Tuning an antibody Fv against a Kribbella integrase family protein

The target, an AP2-like DNA-binding integrase family protein from an unclassified Kribbella, possibly a single domain: MSRPHLPIGTWGNVRSRAERKDAEGKVVSWRASAYFRDHDGHTREVTASAKTKGAAEHRLLTKLRDRAKITQYS

The starting heavy (HC) and light (LC) variable domains: VH: QVQLVQSGAEVKKPGSSVKVSCKASGGTFKTYGISWVRQAPGQGLEWMGGILAIIDIANYAQKFQGRVTITADESTSTAYMELSSLRSEDTAVYYCARSLEEFNMRLEFGIWGQGTMVTVSS VL: DIQMTQSPSTLSASVGDRVTITCRASQSIYDDLAWYQQKPGKAPKLLIYKASSLQSGVPSRFSGSGSGTEFTLTISSLQPDDFATYYCQQSMNNVLTFGGGTKVEIK

Predicted complex (target, then binder):
């Protein structure tokens, strides 16, 4: 069932998970993700990765903010 | 321990504006969402809007769009809510609240300010 | 906007009773639901987030369940400190709506 509740040009909740671990089990990459409702009406997942959870989330939020500024057409 | 301390009670005339402050102490400010929730006497809770200072994005409830402005000053760790064109129906306690987790646009509020009573009377 | 319908609006109970409060969303909100307790003259206190996760420092007699459109808050054995008003809150898509509240009173 689709989720038509996101307003166009906005995003849903940010989620994070450990993406990669080294041989000792230390997390070396985090992946943050959120759904974004694009101006064409489609909802798409946006992701970002970084060495720490906070950095991945911050990078994702920056992508989402910048995507929200872009009109459907160039 | 993180605390949110709000500005004091205000008495306002209809048609004026009010600006309530919410200062965060003892913890990180800019990476958490700060929201404003009001409660009229004897009534339920009503979300007005919020801000995530690190990306300078504010969201507003549709009911308040055009009348409320929410801002943040990172240097003082203070959020502000300004409500214009006040009416008697705006008489309420105004709370600020901080999101539970950093960088999360989720609006679960783990820490609340003490509330600011705003009375609008002619 | 997503409407949150909370029931009952008022509930009378005795110490030791099992208390159940229901919240229904007008659309699916998955598990994006929180529960708050509020006493007169005080700010709300977060009890439950993500429908069923207990906030730190909240007694284990409180529990939350549900997903989609129907959610419950349960107090397994009501204590004197639990007489208060309870609110549900949806937070889907960074837009927030509270339920109308449930006042739990001494019987």

The site combines the target's N-terminal loop region, M1 to V14, with a helical face running from G54 to R65. Binder residues carry an HC or LC label and are numbered sequentially along each chain; unlabelled residues belong to the target. Every structure and binding effect here comes from computation, not experiment.

At the start, HC L52, I54, I55 and I57 in CDR-H2 cover W11, H58, L61 and R65, while HC F103 in CDR-H3 lies on the helix. The light chain follows the loop from R3 to N13. Each trial is compared with the baseline, the best design so far.

Trial 1, HC M105Y + LC N94L, is predicted to bind worse. HC M105 has no steady contact, but LC N94 in CDR-L3 hydrogen-bonds to the W11 backbone, which a leucine side chain cannot do. That may be the cost, though the variant has no reliable pose to confirm it.

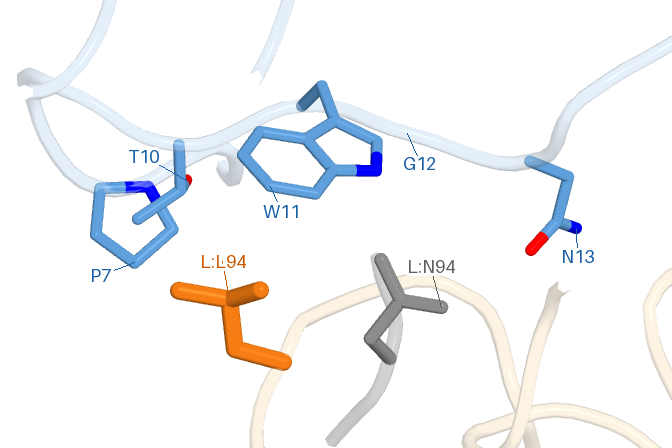
LC N94L, overlaid on the baseline pose near T10, W11 and N13, with the old side chain gray, the new one orange and target residues blue. The close-ups each come from a single predicted structure, whose polar contacts are dashed; some don't hold up in repeat predictions, and the text doesn't count them.

In trial 2, HC I57V + HC F103R + LC N94Q, predicted affinity rises sharply. HC R103 keeps the phenylalanine's packing on G54, E57 and L61, gives up H58, and forms a salt bridge with E57. Arginine plausibly suits this spot because its long stem can pack while its tip pairs with the acid. LC Q94 retains the bond to W11 and also reaches T10, and HC V57 still rests on R65. LC N93 loses its bond to the H5 backbone. The swaps share the credit, and all enter the baseline.

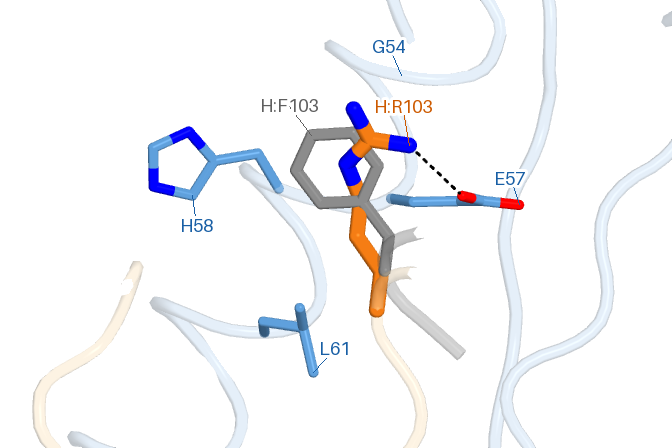
HC F103R beside G54, E57, H58 and L61.

Trial 3, HC E108G + LC N93V, comes out ahead in the prediction. LC N93 now only grazes P7, whereas valine packs against it, a reasonable match for proline's nonpolar ring. HC position 108 has no steady contact either way, and HC M105 loses a contact it has been making with W11. The valine offers the more visible explanation, but is not tested alone. Both swaps carry forward.

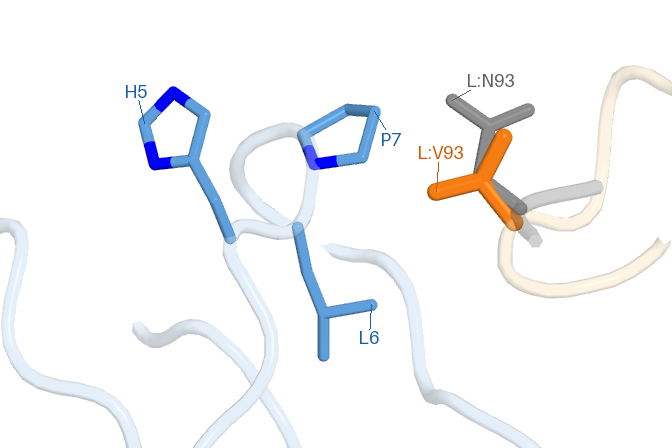
LC N93V beside H5, L6 and P7.

With HC N104R + LC S91L, trial 4 is predicted to bind far worse. In the baseline, HC N104 packs on V14 and hydrogen-bonds to its backbone, while the backbone of LC S91 bonds to N13. Larger side chains may crowd this close approach, but the model cannot place the variant with confidence.

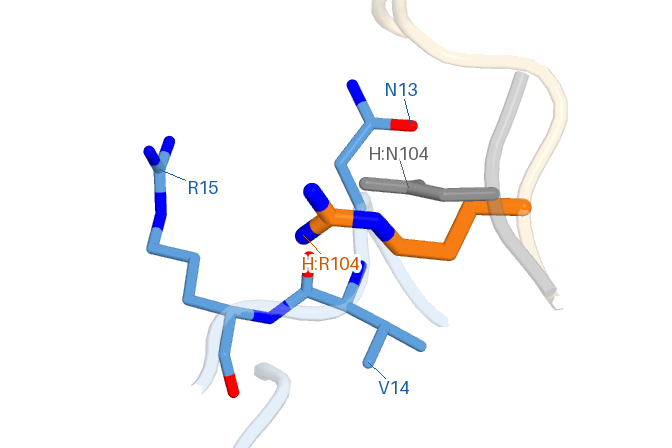
HC N104R, overlaid on the baseline pose near N13, V14 and R15.

Trial 5 combines HC I54F + HC N104S + LC Y30K, and predicted affinity falls steeply. The original residues all touch the target: HC I54 at H58, HC N104 at V14, and LC Y30 in CDR-L1 through packing on P4 and a bond to the R3 backbone. Lysine near R3 could add repulsion, but without a dependable pose the cause stays open.

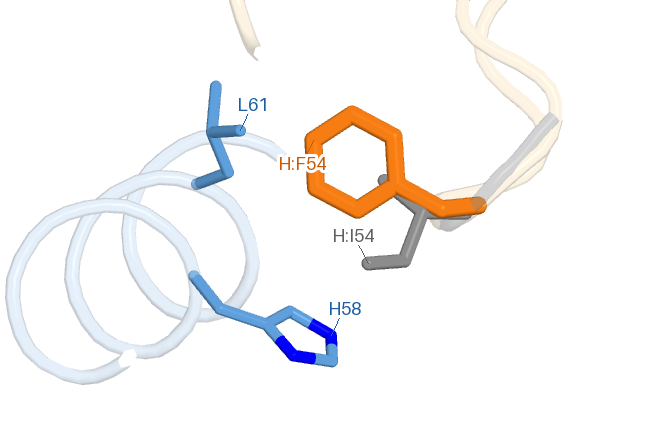
HC I54F, overlaid on the baseline pose near H58 and L61.

Trial 6, HC I55L + HC R106L, is predicted to destabilize the complex substantially. Leucine at HC 55 keeps L61 and the backbone bond to R65, but trades W11 for H58. HC L106 packs on G12 and N13 and removes a positive charge near R15. LC Y30 gains S2 and LC V93 gains L6, yet HC V57 leaves W11, LC Q94 leaves T10, and HC N104 loses its bond to V14. The grip around W11 and V14 seems to matter more than these gains.

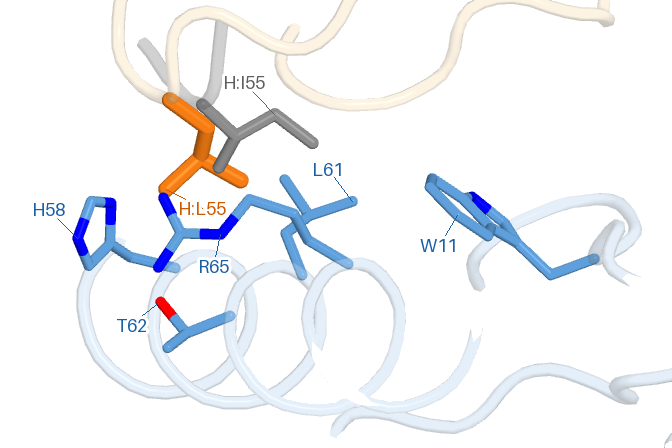
HC I55L among W11, H58, L61, T62 and R65.

For HC I55Y + LC Q94E in trial 7, the prediction is much worse binding, with no settled pose. Both positions contact W11 in the baseline. Tyrosine may be too large to fit between W11 and L61, and glutamate, though shaped like glutamine, lacks its hydrogen-bond donor.

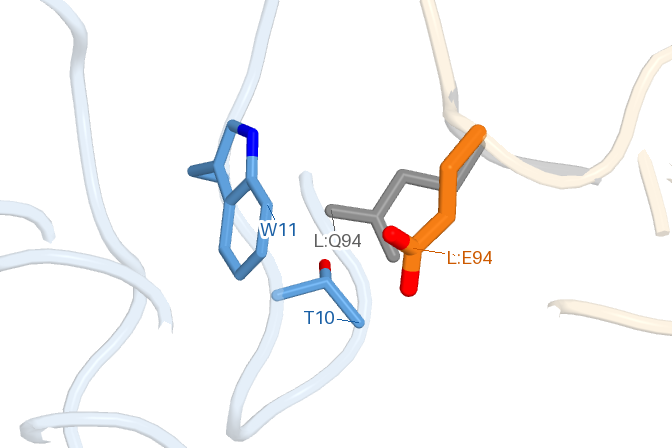
LC Q94E, overlaid on the baseline pose near T10 and W11.

Trial 8, HC I55L + LC S91T, comes out far behind in the prediction. These modest changes fall on the residue spanning W11 and L61 and the one bonded to N13, and the resulting pose is uncertain. Every replacement of HC I55 so far accompanies a large drop, suggesting that isoleucine's particular shape matters, although none is made alone.

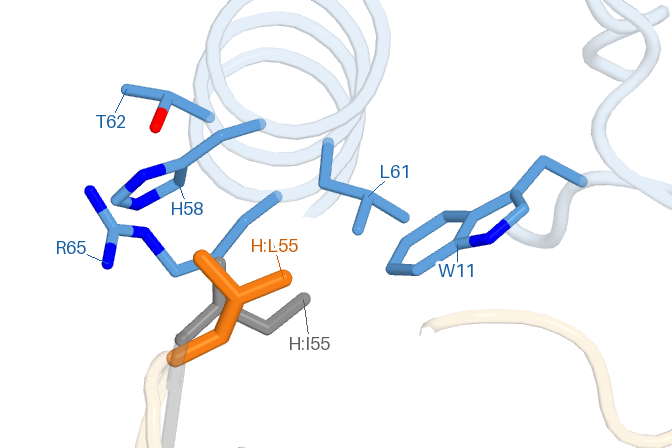
HC I55L, overlaid on the baseline pose near W11, H58, L61 and R65.

In trial 9, HC R103L + HC R106K, predicted affinity falls a long way. Leucine cannot form the salt bridge to E57, while lysine preserves the positive charge near R15. Losing the bridge is the likelier cause, though no trustworthy pose is available to check.

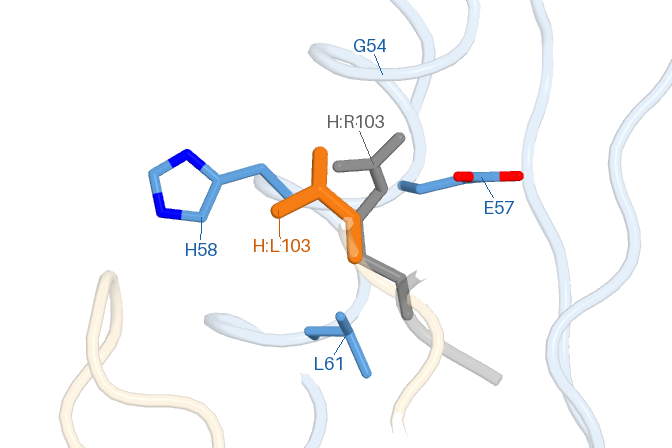
HC R103L beside G54, E57, H58 and L61.

Trial 10, HC I54V + HC V57P + HC R106T, is predicted to bind much worse and yields no convincing pose. Valine shortens the side chain that meets H58, proline constrains the backbone where HC V57 meets W11 and R65, and threonine replaces the arginine on N13. A distorted CDR-H2 is one possible reason.

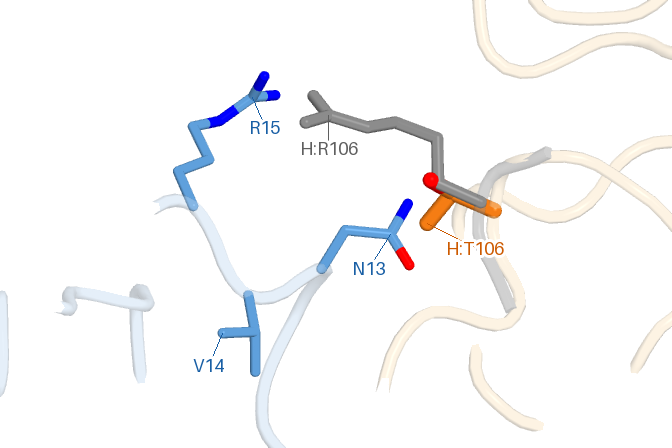
HC R106T, overlaid on the baseline pose near N13, V14 and R15.

Trial 11 brings HC E102H + LC Q94V, which is predicted to destabilize the complex strongly. HC position 102 only brushes E57 in either form. LC V94 packs on T10 and W11 but loses the bond to the W11 backbone. Elsewhere, HC N104 stops packing on V14 and LC Y30 gains a bond to the S2 backbone. As with leucine in trial 1, nonpolar bulk at LC 94 appears a poor substitute for an amide.

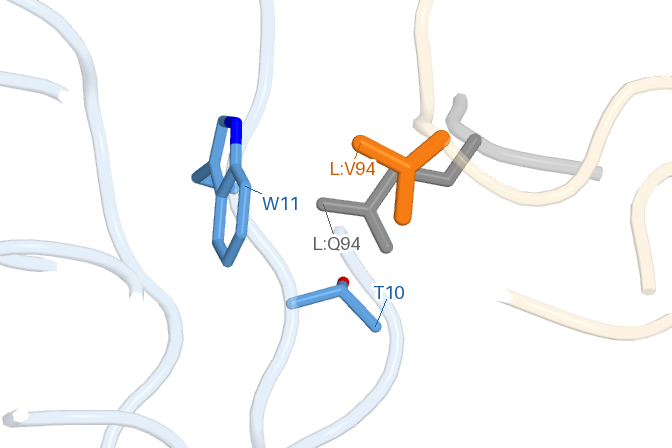
LC Q94V beside T10 and W11.

Trial 12, HC N104S + LC S91G, lands well behind in the prediction. LC G91 keeps the bond to N13, as a backbone interaction allows. HC S104, however, only skims N13 and V14, losing the asparagine's bond and packing, and HC I55 slips off W11. Serine is probably too short here.

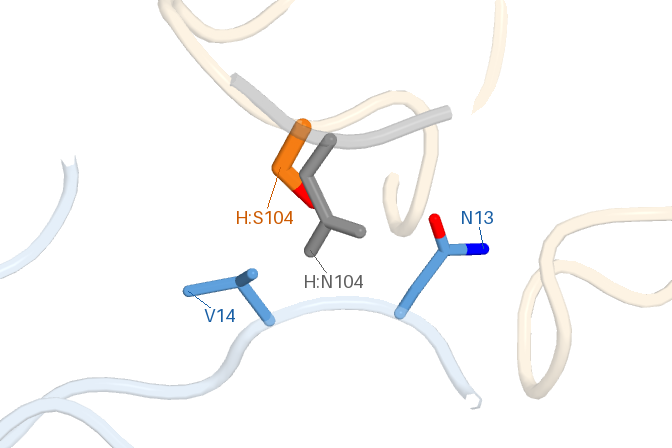
HC N104S beside N13 and V14.

With HC R106S + LC Y30H in trial 13, predicted affinity rises. Serine makes little contact with N13 but removes the like charge beside R15. Histidine keeps the packing on P4, adds M1, and hydrogen-bonds to S2 in place of the R3 backbone, so a smaller polar ring seems to suit the target's tip. Either swap may be responsible, and the losing trials 6 and 10 show that removing HC R106 does not guarantee a gain. Both join the baseline.

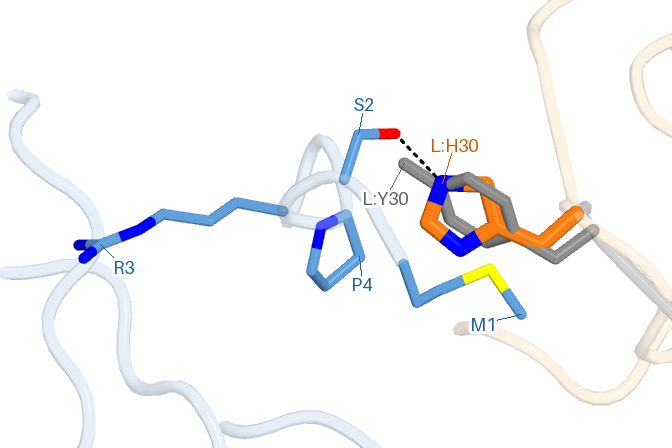
LC Y30H beside M1, S2, R3 and P4.

Trial 14, HC A53P + HC E101G + HC L107G, leaves predicted binding essentially unchanged. None of these positions has a steady target contact before or after, which probably explains the tolerance, although LC H30 loses M1. The baseline stays.

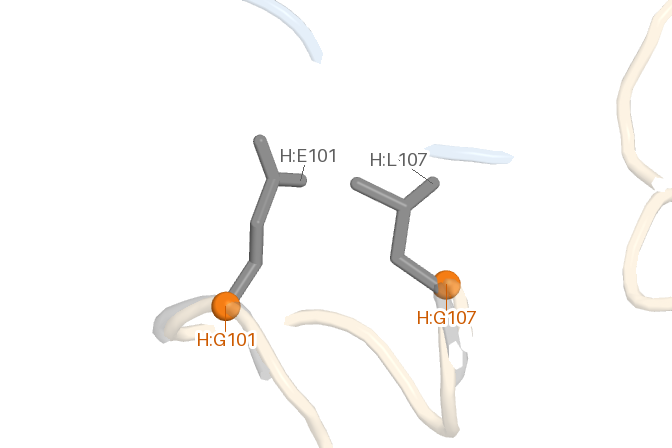
HC L107G and HC E101G, with no target residue close enough to draw.

Trial 15, HC L52I + HC R103H + HC N104D, is predicted to bind far worse. HC L52 packs on L61 in the baseline, and isoleucine moves its branch point. Histidine, shorter than arginine and mostly neutral, is a weak partner for E57, and aspartate lacks the donor that HC N104 likely offers the V14 backbone. The pose is too uncertain to separate these effects.

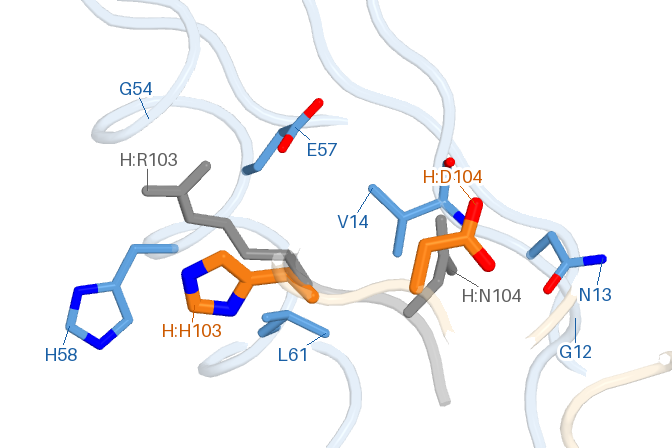
HC R103H and HC N104D, overlaid on the baseline pose near N13, V14, E57 and L61.

The best design is that of trial 13, carrying HC I57V + F103R + R106S + E108G and LC Y30H + N93V + N94Q. It has a confidently modelled interface and is predicted to bind far better than the start.

Its sequences: VH: QVQLVQSGAEVKKPGSSVKVSCKASGGTFKTYGISWVRQAPGQGLEWMGGILAIIDVANYAQKFQGRVTITADESTSTAYMELSSLRSEDTAVYYCARSLEERNMSLGFGIWGQGTMVTVSS VL: DIQMTQSPSTLSASVGDRVTITCRASQSIHDDLAWYQQKPGKAPKLLIYKASSLQSGVPSRFSGSGSGTEFTLTISSLQPDDFATYYCQQSMVQVLTFGGGTKVEIK

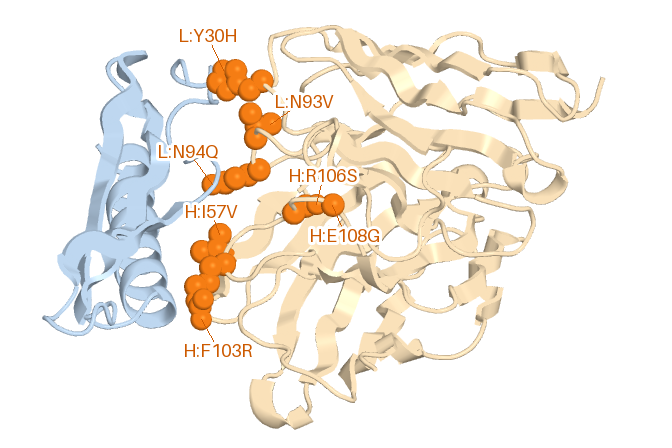
The final complex, with the target pale blue, the binder pale orange and side chains that differ from the start as orange spheres.

Since swaps come in groups, each positional preference is an inference. On the helix and neighbouring W11, the predictions favor aliphatic side chains at HC 52, 54, 55 and 57, especially isoleucine at HC 55, and arginine at HC 103 to pair with E57. Along the loop they favor amides that bond to the target's backbone: HC N104 at V14, LC Q94 at W11 and the untested LC Q27 at H5. LC D32 and S91 hold N13, LC M92 and V93 supply nonpolar packing on P4 and P7, and histidine at LC 30 meets the N-terminus. A small neutral residue at HC 106 fits beside R15. The predictions argue against aromatic bulk or proline at the CDR-H2 contacts, larger side chains at LC 91, giving up the E57 salt bridge, and replacing the amides at HC 104 and LC 94.